Substitution notes on a minibinder against a bacterial dTDP-4-dehydrorhamnose 3,5-epimerase

The target was dTDP-4-dehydrorhamnose 3,5-epimerase from Bacteria; the chain used may be one domain of it.

Target sequence: MGIVGALFQPLAVIPTPGGPVLHMLRPHSPLLPDFTAGFGEIYFSEVLPGAVKAWKRHSRQTQLFAVPRGLLKIVLYDDRPGSPTRGVLCELALGRPEHYGLLRIPVGVWYGFTALGEEAALICNCADIPHDPAEGERRPPDDPAIPYAWESAAQSGER

Starting binder, the first reference: LEALLARWEARVDSLSAADRRTFPRVRAAAPLLLDLIRETGVPGARIRGRFEDDSGRVVARLDVSFRRNPDNPDDIRFESAELRLAGGSALSLN

Backbone model:
Amino acid sequence: MGIVGALFQPLAVIPTPGGPVLHMLRPHSPLLPDFTAGFGEIYFSEVLPGAVKAWKRHSRQTQLFAVPRGLLKIVLYDDRPGSPTRGVLCELALGRPEHYGLLRIPVGVWYGFTALGEEAALICNCADIPHDPAEGERRPPDDPAIPYAWESAAQSGER
Amino acid sequence: LEALLARWEARVDSLSAADRRTFPRVRAAAPLLLDLIRETGVPGARIRGRFEDDSGRVVARLDVSFRRNPDNPDDIRFESAELRLAGGSALSLN
Repeated sequence: MGIVGALFQPLAVIPTPGGPVLHMLRPHSPLLPDFTAGFGEIYFSEVLPGAVKAWKRHSRQTQLFAVPRGLLKIVLYDDRPGSPTRGVLCELALGRPEHYGLLRIPVGVWYGFTALGEEAALICNCADIPHDPAEGERRPPDDPAIPYAWESAAQSGER
Repeated sequence: LEALLARWEARVDSLSAADRRTFPRVRAAAPLLLDLIRETGVPGARIRGRFEDDSGRVVARLDVSFRRNPDNPDDIRFESAELRLAGGSALSLN
């Protein structure tokens, strides 16, 4: 992904009669902090077709995203002072059917996302510390300091 | 990916004098980006980056898009690749 600390682990999709089993958190994942010592919180977030949710950055909390339903375009931007990859922007698809895996978004990295296609995308976030609004930052999707332009509503079918 | 970098390196002598002097900084930074791409299992991504000199001036810009072969994860195919140097030179897949 070109950003130090941002990692992706492919996850298994196990076919079974009546529908697949989707792996998620497993012991000894190279992406995870030691969740056996504790965990923050796990929650789901839904992204409706055409919705853009950007930009957010955390100073303490690590995000581990999986998309078990739908497909998400996610954009990462590294503006961390002193980072070897400062100024790098990466965009990728996350979700099913071809991109199912666990994405680690490191502390200090900007991220934003939108649902691709006509189906809502469901995010499962496995955070390493509980939610704390004091460590979160937000910027508008069109913030000129972040070198990325989201597609207009005219292209998404958002009405 | 190593093949793309080797192809660009072979063209260094055809760059402008200014760009020949700045290319070593790009070459020094490229292995980190290569290792980050290689170490992840991501099926595909687009990466845009900037290279700076010691004074913080942008000396090059990189824009690459790649996909991973699902049947052979070590087989990475670049769909697009461009390196623009501040002196006006540009290097691409072709």

Every structure and every verdict on binding below was computed from predicted models; nothing was measured in a laboratory.

The first variant carried P43R, in the loop between the binder's second helix and its first strand. The P43R variant looked, in prediction, like a worse binder than the reference. In the reference, the binder's Pro43 lay against Phe8 and His99 of the target. With arginine there, the modelling could not settle on a trustworthy placement of the binder, so no replacement contacts can be described. Proline restricts the backbone as no other residue does, and losing that stiffness in the loop may have mattered. The reference stayed unchanged.

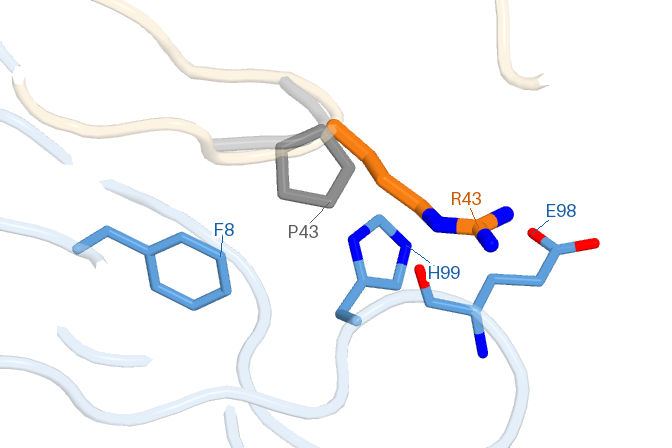
P43R on the binder, laid onto the earlier design's pose, with the old side chain in gray, the new one in orange and the target's Phe8, Glu98 and His99 in blue. Throughout, dashed lines are the polar contacts of just the one model drawn; only those that persist from model to model count as bonds in the text.

Next came A45G, at the start of the binder's first strand. With A45G in the binder, engagement with the target was predicted to be impaired. Ala45 had only grazed the target's Cys90, Glu91 and Leu92, so there was little direct contact to lose. The model of the variant nevertheless gave no dependable docked arrangement. Glycine has no side chain and leaves the backbone freer, which may have loosened the strand at the target's edge. The substitution was not kept.

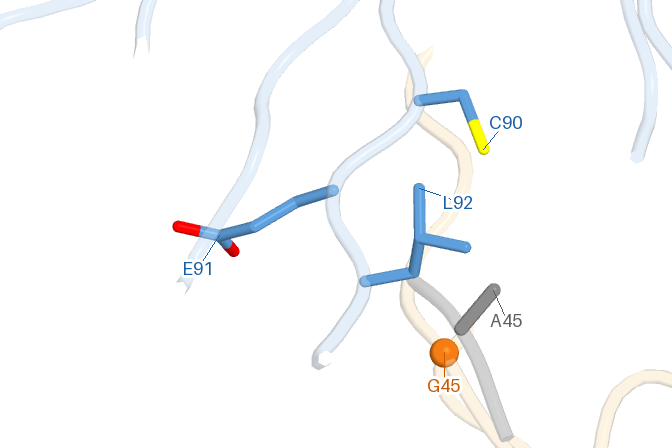
A45G on the binder, with the target's Cys90, Glu91 and Leu92.

R46Y changed the neighboring strand residue. What R46Y produced, where the target was concerned, was weaker predicted binding. In the reference, the backbone of the binder's Arg46 hydrogen-bonded with the backbone of the target's Glu91. Tyrosine has a backbone too and could in principle make the same bond, but the variant's position on the target could not be predicted reliably. The substitution also removed a positive charge close to an acidic target residue, a plausible part of the loss. Arg46 was retained.

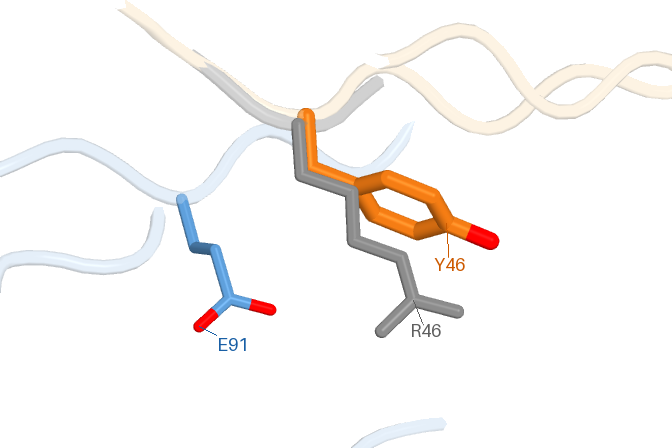
R46Y on the binder, laid onto the earlier design's pose, with the target's Glu91.

A45R returned to position 45 with a long, charged side chain in place of a small one. The A45R variant looked like a worse binder than the reference, again as a prediction. Alanine had made only slight contact with Cys90, Glu91 and Leu92 of the target, and the arginine version yielded no pose worth trusting. A nearby glutamate might have seemed to welcome a positive charge, but the likelier reading is that so bulky a side chain did not suit this spot. Ala45 stayed in the reference.

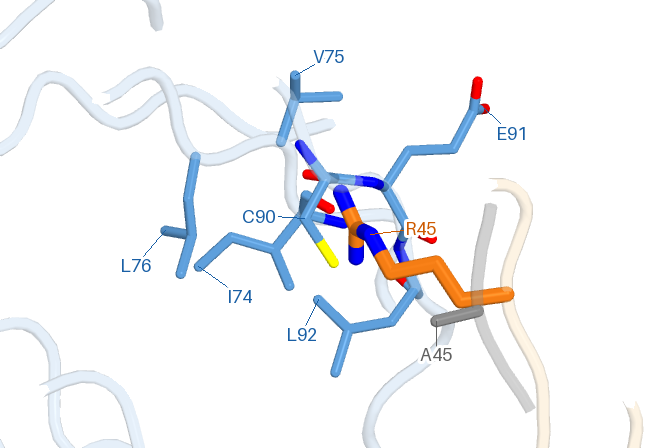
A45R on the binder, laid onto the earlier design's pose, with the target's Ile74, Val75, Leu76, Cys90, Glu91 and Leu92.

R46E reversed the charge at position 46. With R46E in place, the binder's engagement with the target was predicted to be impaired. The reference held a backbone-to-backbone hydrogen bond between the binder's Arg46 and the target's Glu91; for the glutamate variant, the modelled docking was too uncertain to say whether any of it survived. Two negative side chains near each other would be expected to repel, which offers a reasonable explanation. The reference went forward without the substitution.

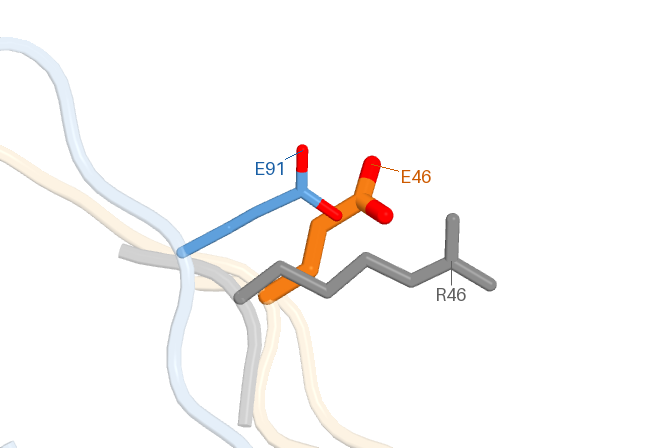
R46E on the binder, laid onto the earlier design's pose, with the target's Glu91.

E52Q lay further along the same strand. What E52Q produced, where the target was concerned, was essentially unaltered predicted binding. The binder's Glu52 had formed a salt bridge with the target's Arg86. Glutamine is similar in size but uncharged, so that salt bridge could not persist, and the new side chain found no lasting partner on the target. Since the prediction hardly moved, the salt bridge probably contributed little. With no gain to show, the substitution was not adopted.

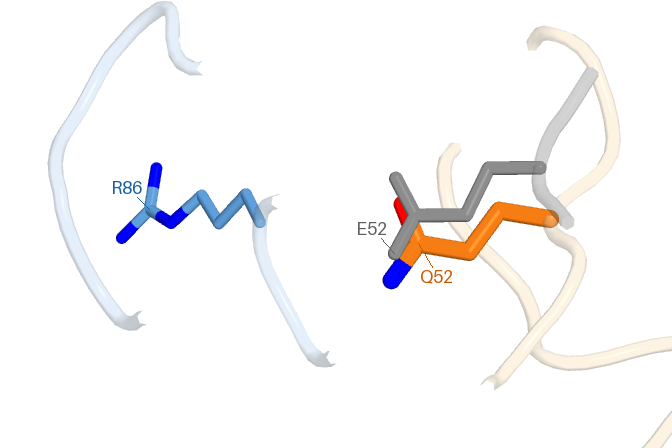
E52Q on the binder, with the target's Arg86.

T40S altered the end of the binder's second helix. The T40S variant looked like a better binder than the reference, a plain predicted improvement. Thr40 had rested against Met1 and Leu7 of the target. Serine stayed against Met1 but gave up the packing on Leu7. Its side chain hydrogen-bonded to the backbone of Met1, and its own backbone hydrogen-bonded with that of Phe8. Serine keeps threonine's hydroxyl while shedding a methyl group, and the smaller side chain may have allowed this closer polar fit. The variant carrying Ser40 became the new reference.

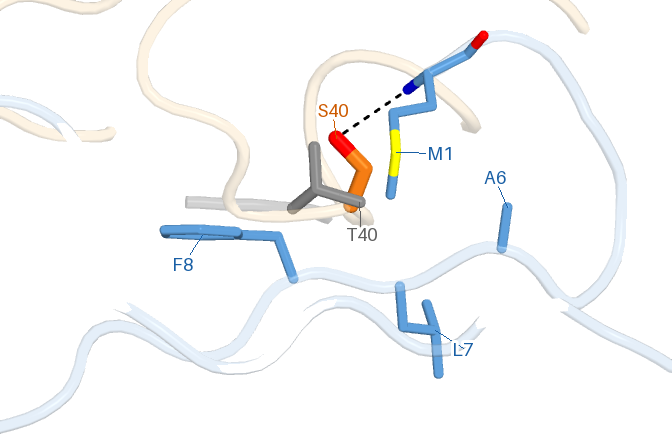
T40S on the binder, with the target's Met1, Ala6, Leu7 and Phe8.

V42I, built on the Ser40 reference, added one carbon to a loop side chain. With V42I, the binder's engagement with the target was predicted to be badly impaired. Val42 had nestled against the target's Met1 and Leu92. Isoleucine is just as nonpolar, so greasiness was not what changed; size was. The model lost any credible placement on the target, perhaps because the pocket around this residue had no room for the extra bulk. Val42 remained in the reference.

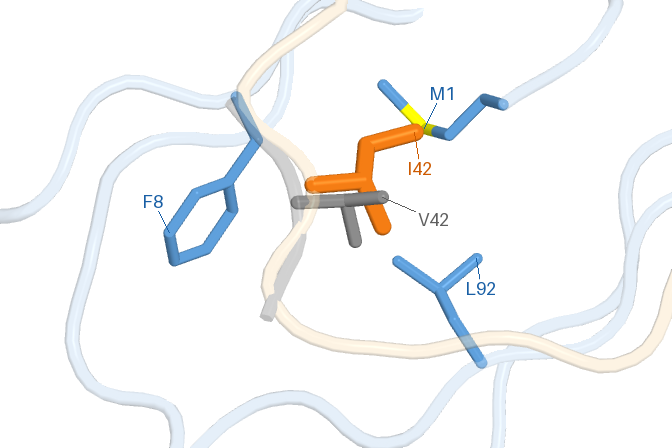
V42I on the binder, laid onto the earlier design's pose, with the target's Met1, Phe8 and Leu92.

V59T fell on the binder's second strand, away from the target. What V59T produced, where the target was concerned, was far weaker predicted binding. Val59 had no steady contact with the target, so the interface itself does not explain the drop. The variant simply failed to give a reliable docked model. Threonine is close to valine in size but brings a polar hydroxyl, and it may have disturbed the binder's own packing; that remains a guess. The substitution was set aside.

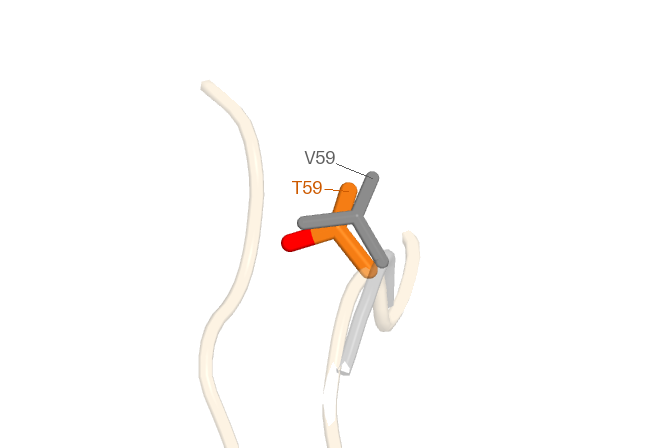
V59T on the binder, laid onto the earlier design's pose, with no target residue near enough to be drawn.

P24A sat in the binder's second helix, also clear of the target. The P24A variant looked like a much worse binder than the reference, according to the models. Pro24 touched nothing on the target consistently, and with alanine in its place the binder no longer had a convincing predicted position there. The contacts give no reason for so large a fall. An effect on the binder's own shape is possible, since proline constrains the backbone and alanine does not. The reference kept Pro24.

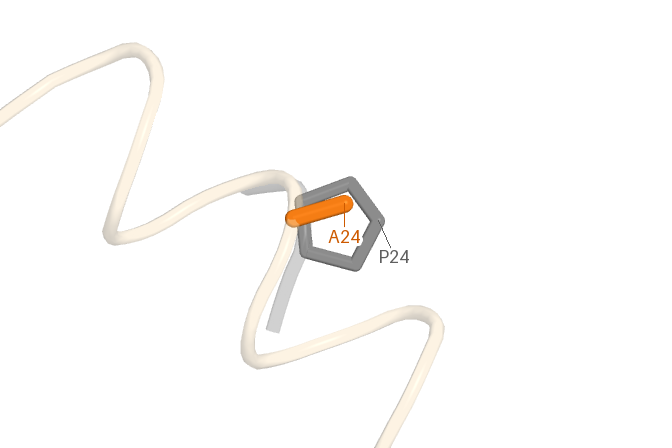
P24A on the binder, laid onto the earlier design's pose, with no target residue near enough to be drawn.

R50L went back to the first strand, at a residue facing the target. With R50L, the binder's engagement with the target was predicted to be impaired. Arg50 had made a hydrogen bond to the target's Tyr77. Leucine's side chain is wholly nonpolar and cannot form hydrogen bonds, so losing that interaction is the simplest explanation. The variant's docked model was too unsure to show whether leucine found anything else to touch. Arg50 was left in place.

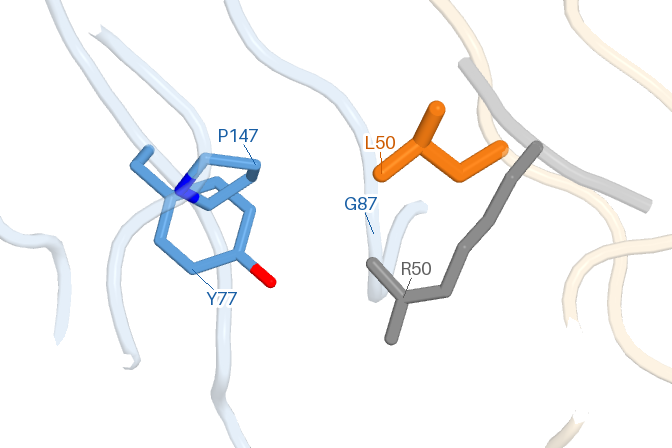
R50L on the binder, with the target's Tyr77, Gly87 and Pro147.

L36F put an aromatic ring on the target-facing side of the binder's second helix. What L36F produced, where the target was concerned, was much weaker predicted binding. Leu36 had packed on the target's Gly2 and Val4. Phenylalanine is also nonpolar, but it is larger and flatter, and the modelling could no longer place the binder with any assurance. A site shaped around leucine may not have accommodated the ring. Leu36 stayed.

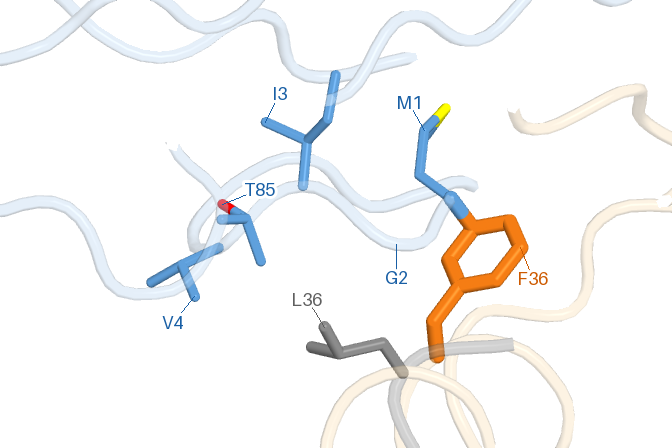
L36F on the binder, with the target's Met1, Gly2, Ile3, Val4 and Thr85.

A45G was then tried a second time, now alongside Ser40. The A45G variant looked like a much worse binder than the reference, a larger predicted loss than on the earlier background. Ala45 still made only light contact with the target's Cys90, Glu91 and Leu92, and glycine again left no believable binding arrangement. The repeat fits the earlier suspicion that removing even this small side chain frees the strand too much. The Ser40 design continued as the reference with Ala45 intact.

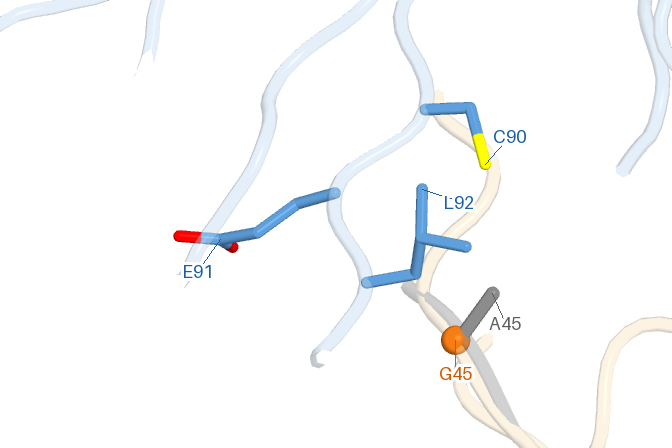
A45G on the binder carrying Ser40, laid onto the earlier design's pose, with the target's Cys90, Glu91 and Leu92.

R48I replaced a charged strand residue with a nonpolar one. With R48I, the binder's engagement with the target was predicted to be about preserved. Arg48 had hydrogen-bonded backbone to backbone with the target's Leu89, packed on Leu89 and Tyr148, and formed a salt bridge with Glu91. Isoleucine kept the backbone bond and the packing on Leu89 but lost the rest. Elsewhere on the binder, Arg46 came to pack on Glu91 and Arg50 on Pro147, which may have made up the difference. The reference was not changed.

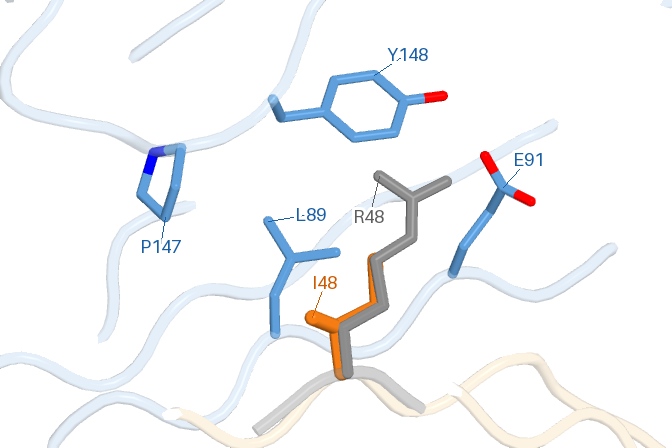
R48I on the binder, with the target's Leu89, Glu91, Pro147 and Tyr148.

P43V revisited the loop proline, this time with a nonpolar replacement. What P43V produced, where the target was concerned, was far weaker predicted binding. Pro43 had been packing on the target's Phe8 and His99. Valine could offer a nonpolar surface of its own, yet the variant settled into no dependable pose. Greasiness alone therefore does not seem to be enough here, and the idea that the loop needs proline's stiffness still fits. Pro43 was kept.

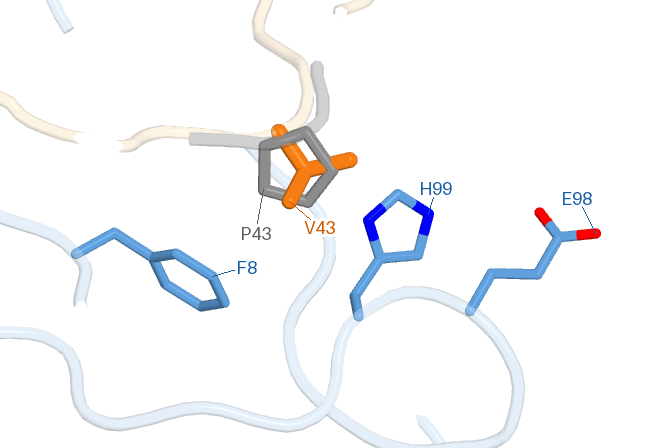
P43V on the binder, laid onto the earlier design's pose, with the target's Phe8, Glu98 and His99.

G49Q gave a side chain to a glycine in the middle of the first strand. The G49Q variant looked like a far better binder than the reference, by prediction. Gly49 had hardly met the target, coming near only Gly87. Glutamine reached Val88 and packed against it. The likely benefit is that a bare stretch of strand gained a side chain long enough to cover some of the target's surface. This variant, carrying both Ser40 and Gln49, became the new reference.

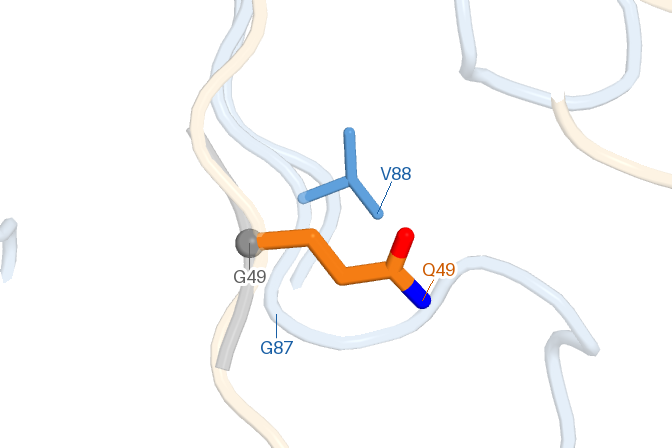
G49Q on the binder, with the target's Gly87 and Val88.

I47V trimmed one carbon from a strand residue. With I47V, the binder's engagement with the target was predicted to be about preserved. Ile47 had packed on the target's Met1; valine packed on Cys90 instead. Both side chains are nonpolar and branched, and one modest contact seems to have been exchanged for another. The reference kept Ile47.

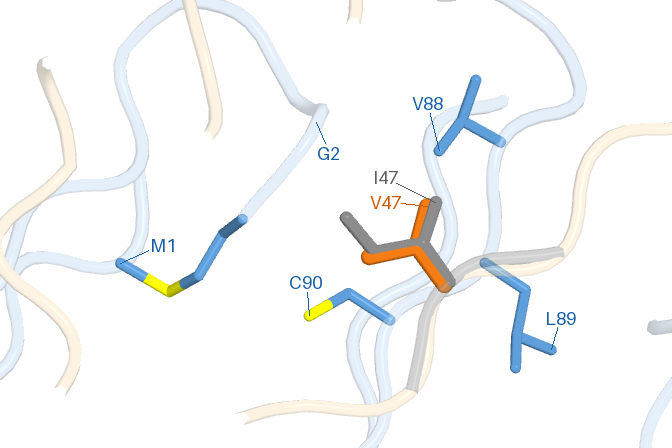
I47V on the binder, with the target's Met1, Gly2, Val88, Leu89 and Cys90.

R46L tested a nonpolar side chain at position 46. What R46L produced, where the target was concerned, was weaker predicted binding. The backbone hydrogen bond with the target's Glu91 survived, so its loss cannot be the cause. The binder's Arg48, however, no longer formed its salt bridge with Glu91 or packed on Tyr148. Loss of positive charge beside Glu91 is a reason that fits leucine, tyrosine and glutamate alike. Arg46 stayed.

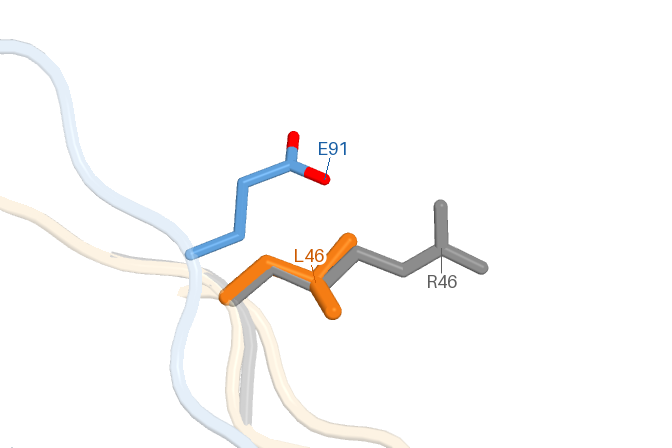
R46L on the binder, with the target's Glu91.

The best design overall was therefore the starting binder with T40S and G49Q, predicted to bind far better than the original.

Final binder sequence: LEALLARWEARVDSLSAADRRTFPRVRAAAPLLLDLIRESGVPGARIRQRFEDDSGRVVARLDVSFRRNPDNPDDIRFESAELRLAGGSALSLN

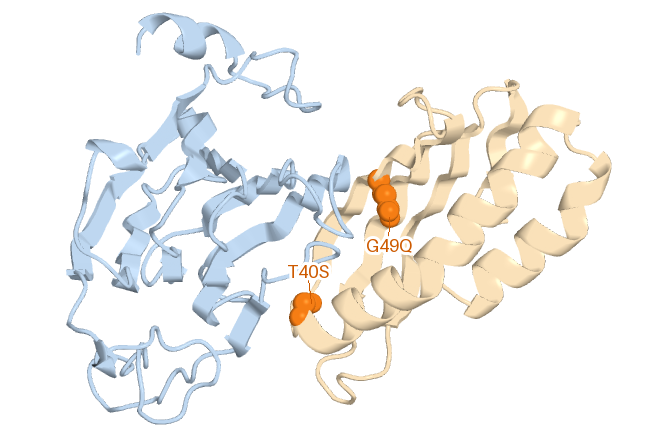
The whole final complex, with the target in pale blue, the binder in pale orange and the side chains that differ from the start, Ser40 and Gln49, as orange spheres.

Taken together, the predictions favor a binder that lays its first strand along the target's Gly87 to Leu92 stretch while its second helix and the following loop cover the target's first few residues and Phe8. On the strand, position 46 favors arginine near Glu91; aromatic, acidic and nonpolar replacements all fared worse. Position 50 favors a side chain that can hydrogen-bond to Tyr77, and position 49 one long enough to pack on Val88. Position 45 favors alanine, with both glycine and arginine predicted to be worse. Positions 47 and 48 looked more forgiving: valine served about as well as isoleucine at 47, and isoleucine about as well as arginine at 48. The charge at position 52 also appeared dispensable.

On the helix and loop, position 40 favors a small hydroxyl side chain that can reach the backbone of Met1. Positions 36 and 42 favor leucine and valine, and the larger nonpolar side chains tried there were predicted to cost a great deal. Position 43 favors proline over either a charged or a nonpolar substitute. The predictions also advise against disturbing Pro24 and Val59, although neither touches the target and the reason is unclear. In short, they favor filling bare spots on the strand, keeping positive charge near Glu91, and avoiding extra bulk where the helix and loop already fit closely.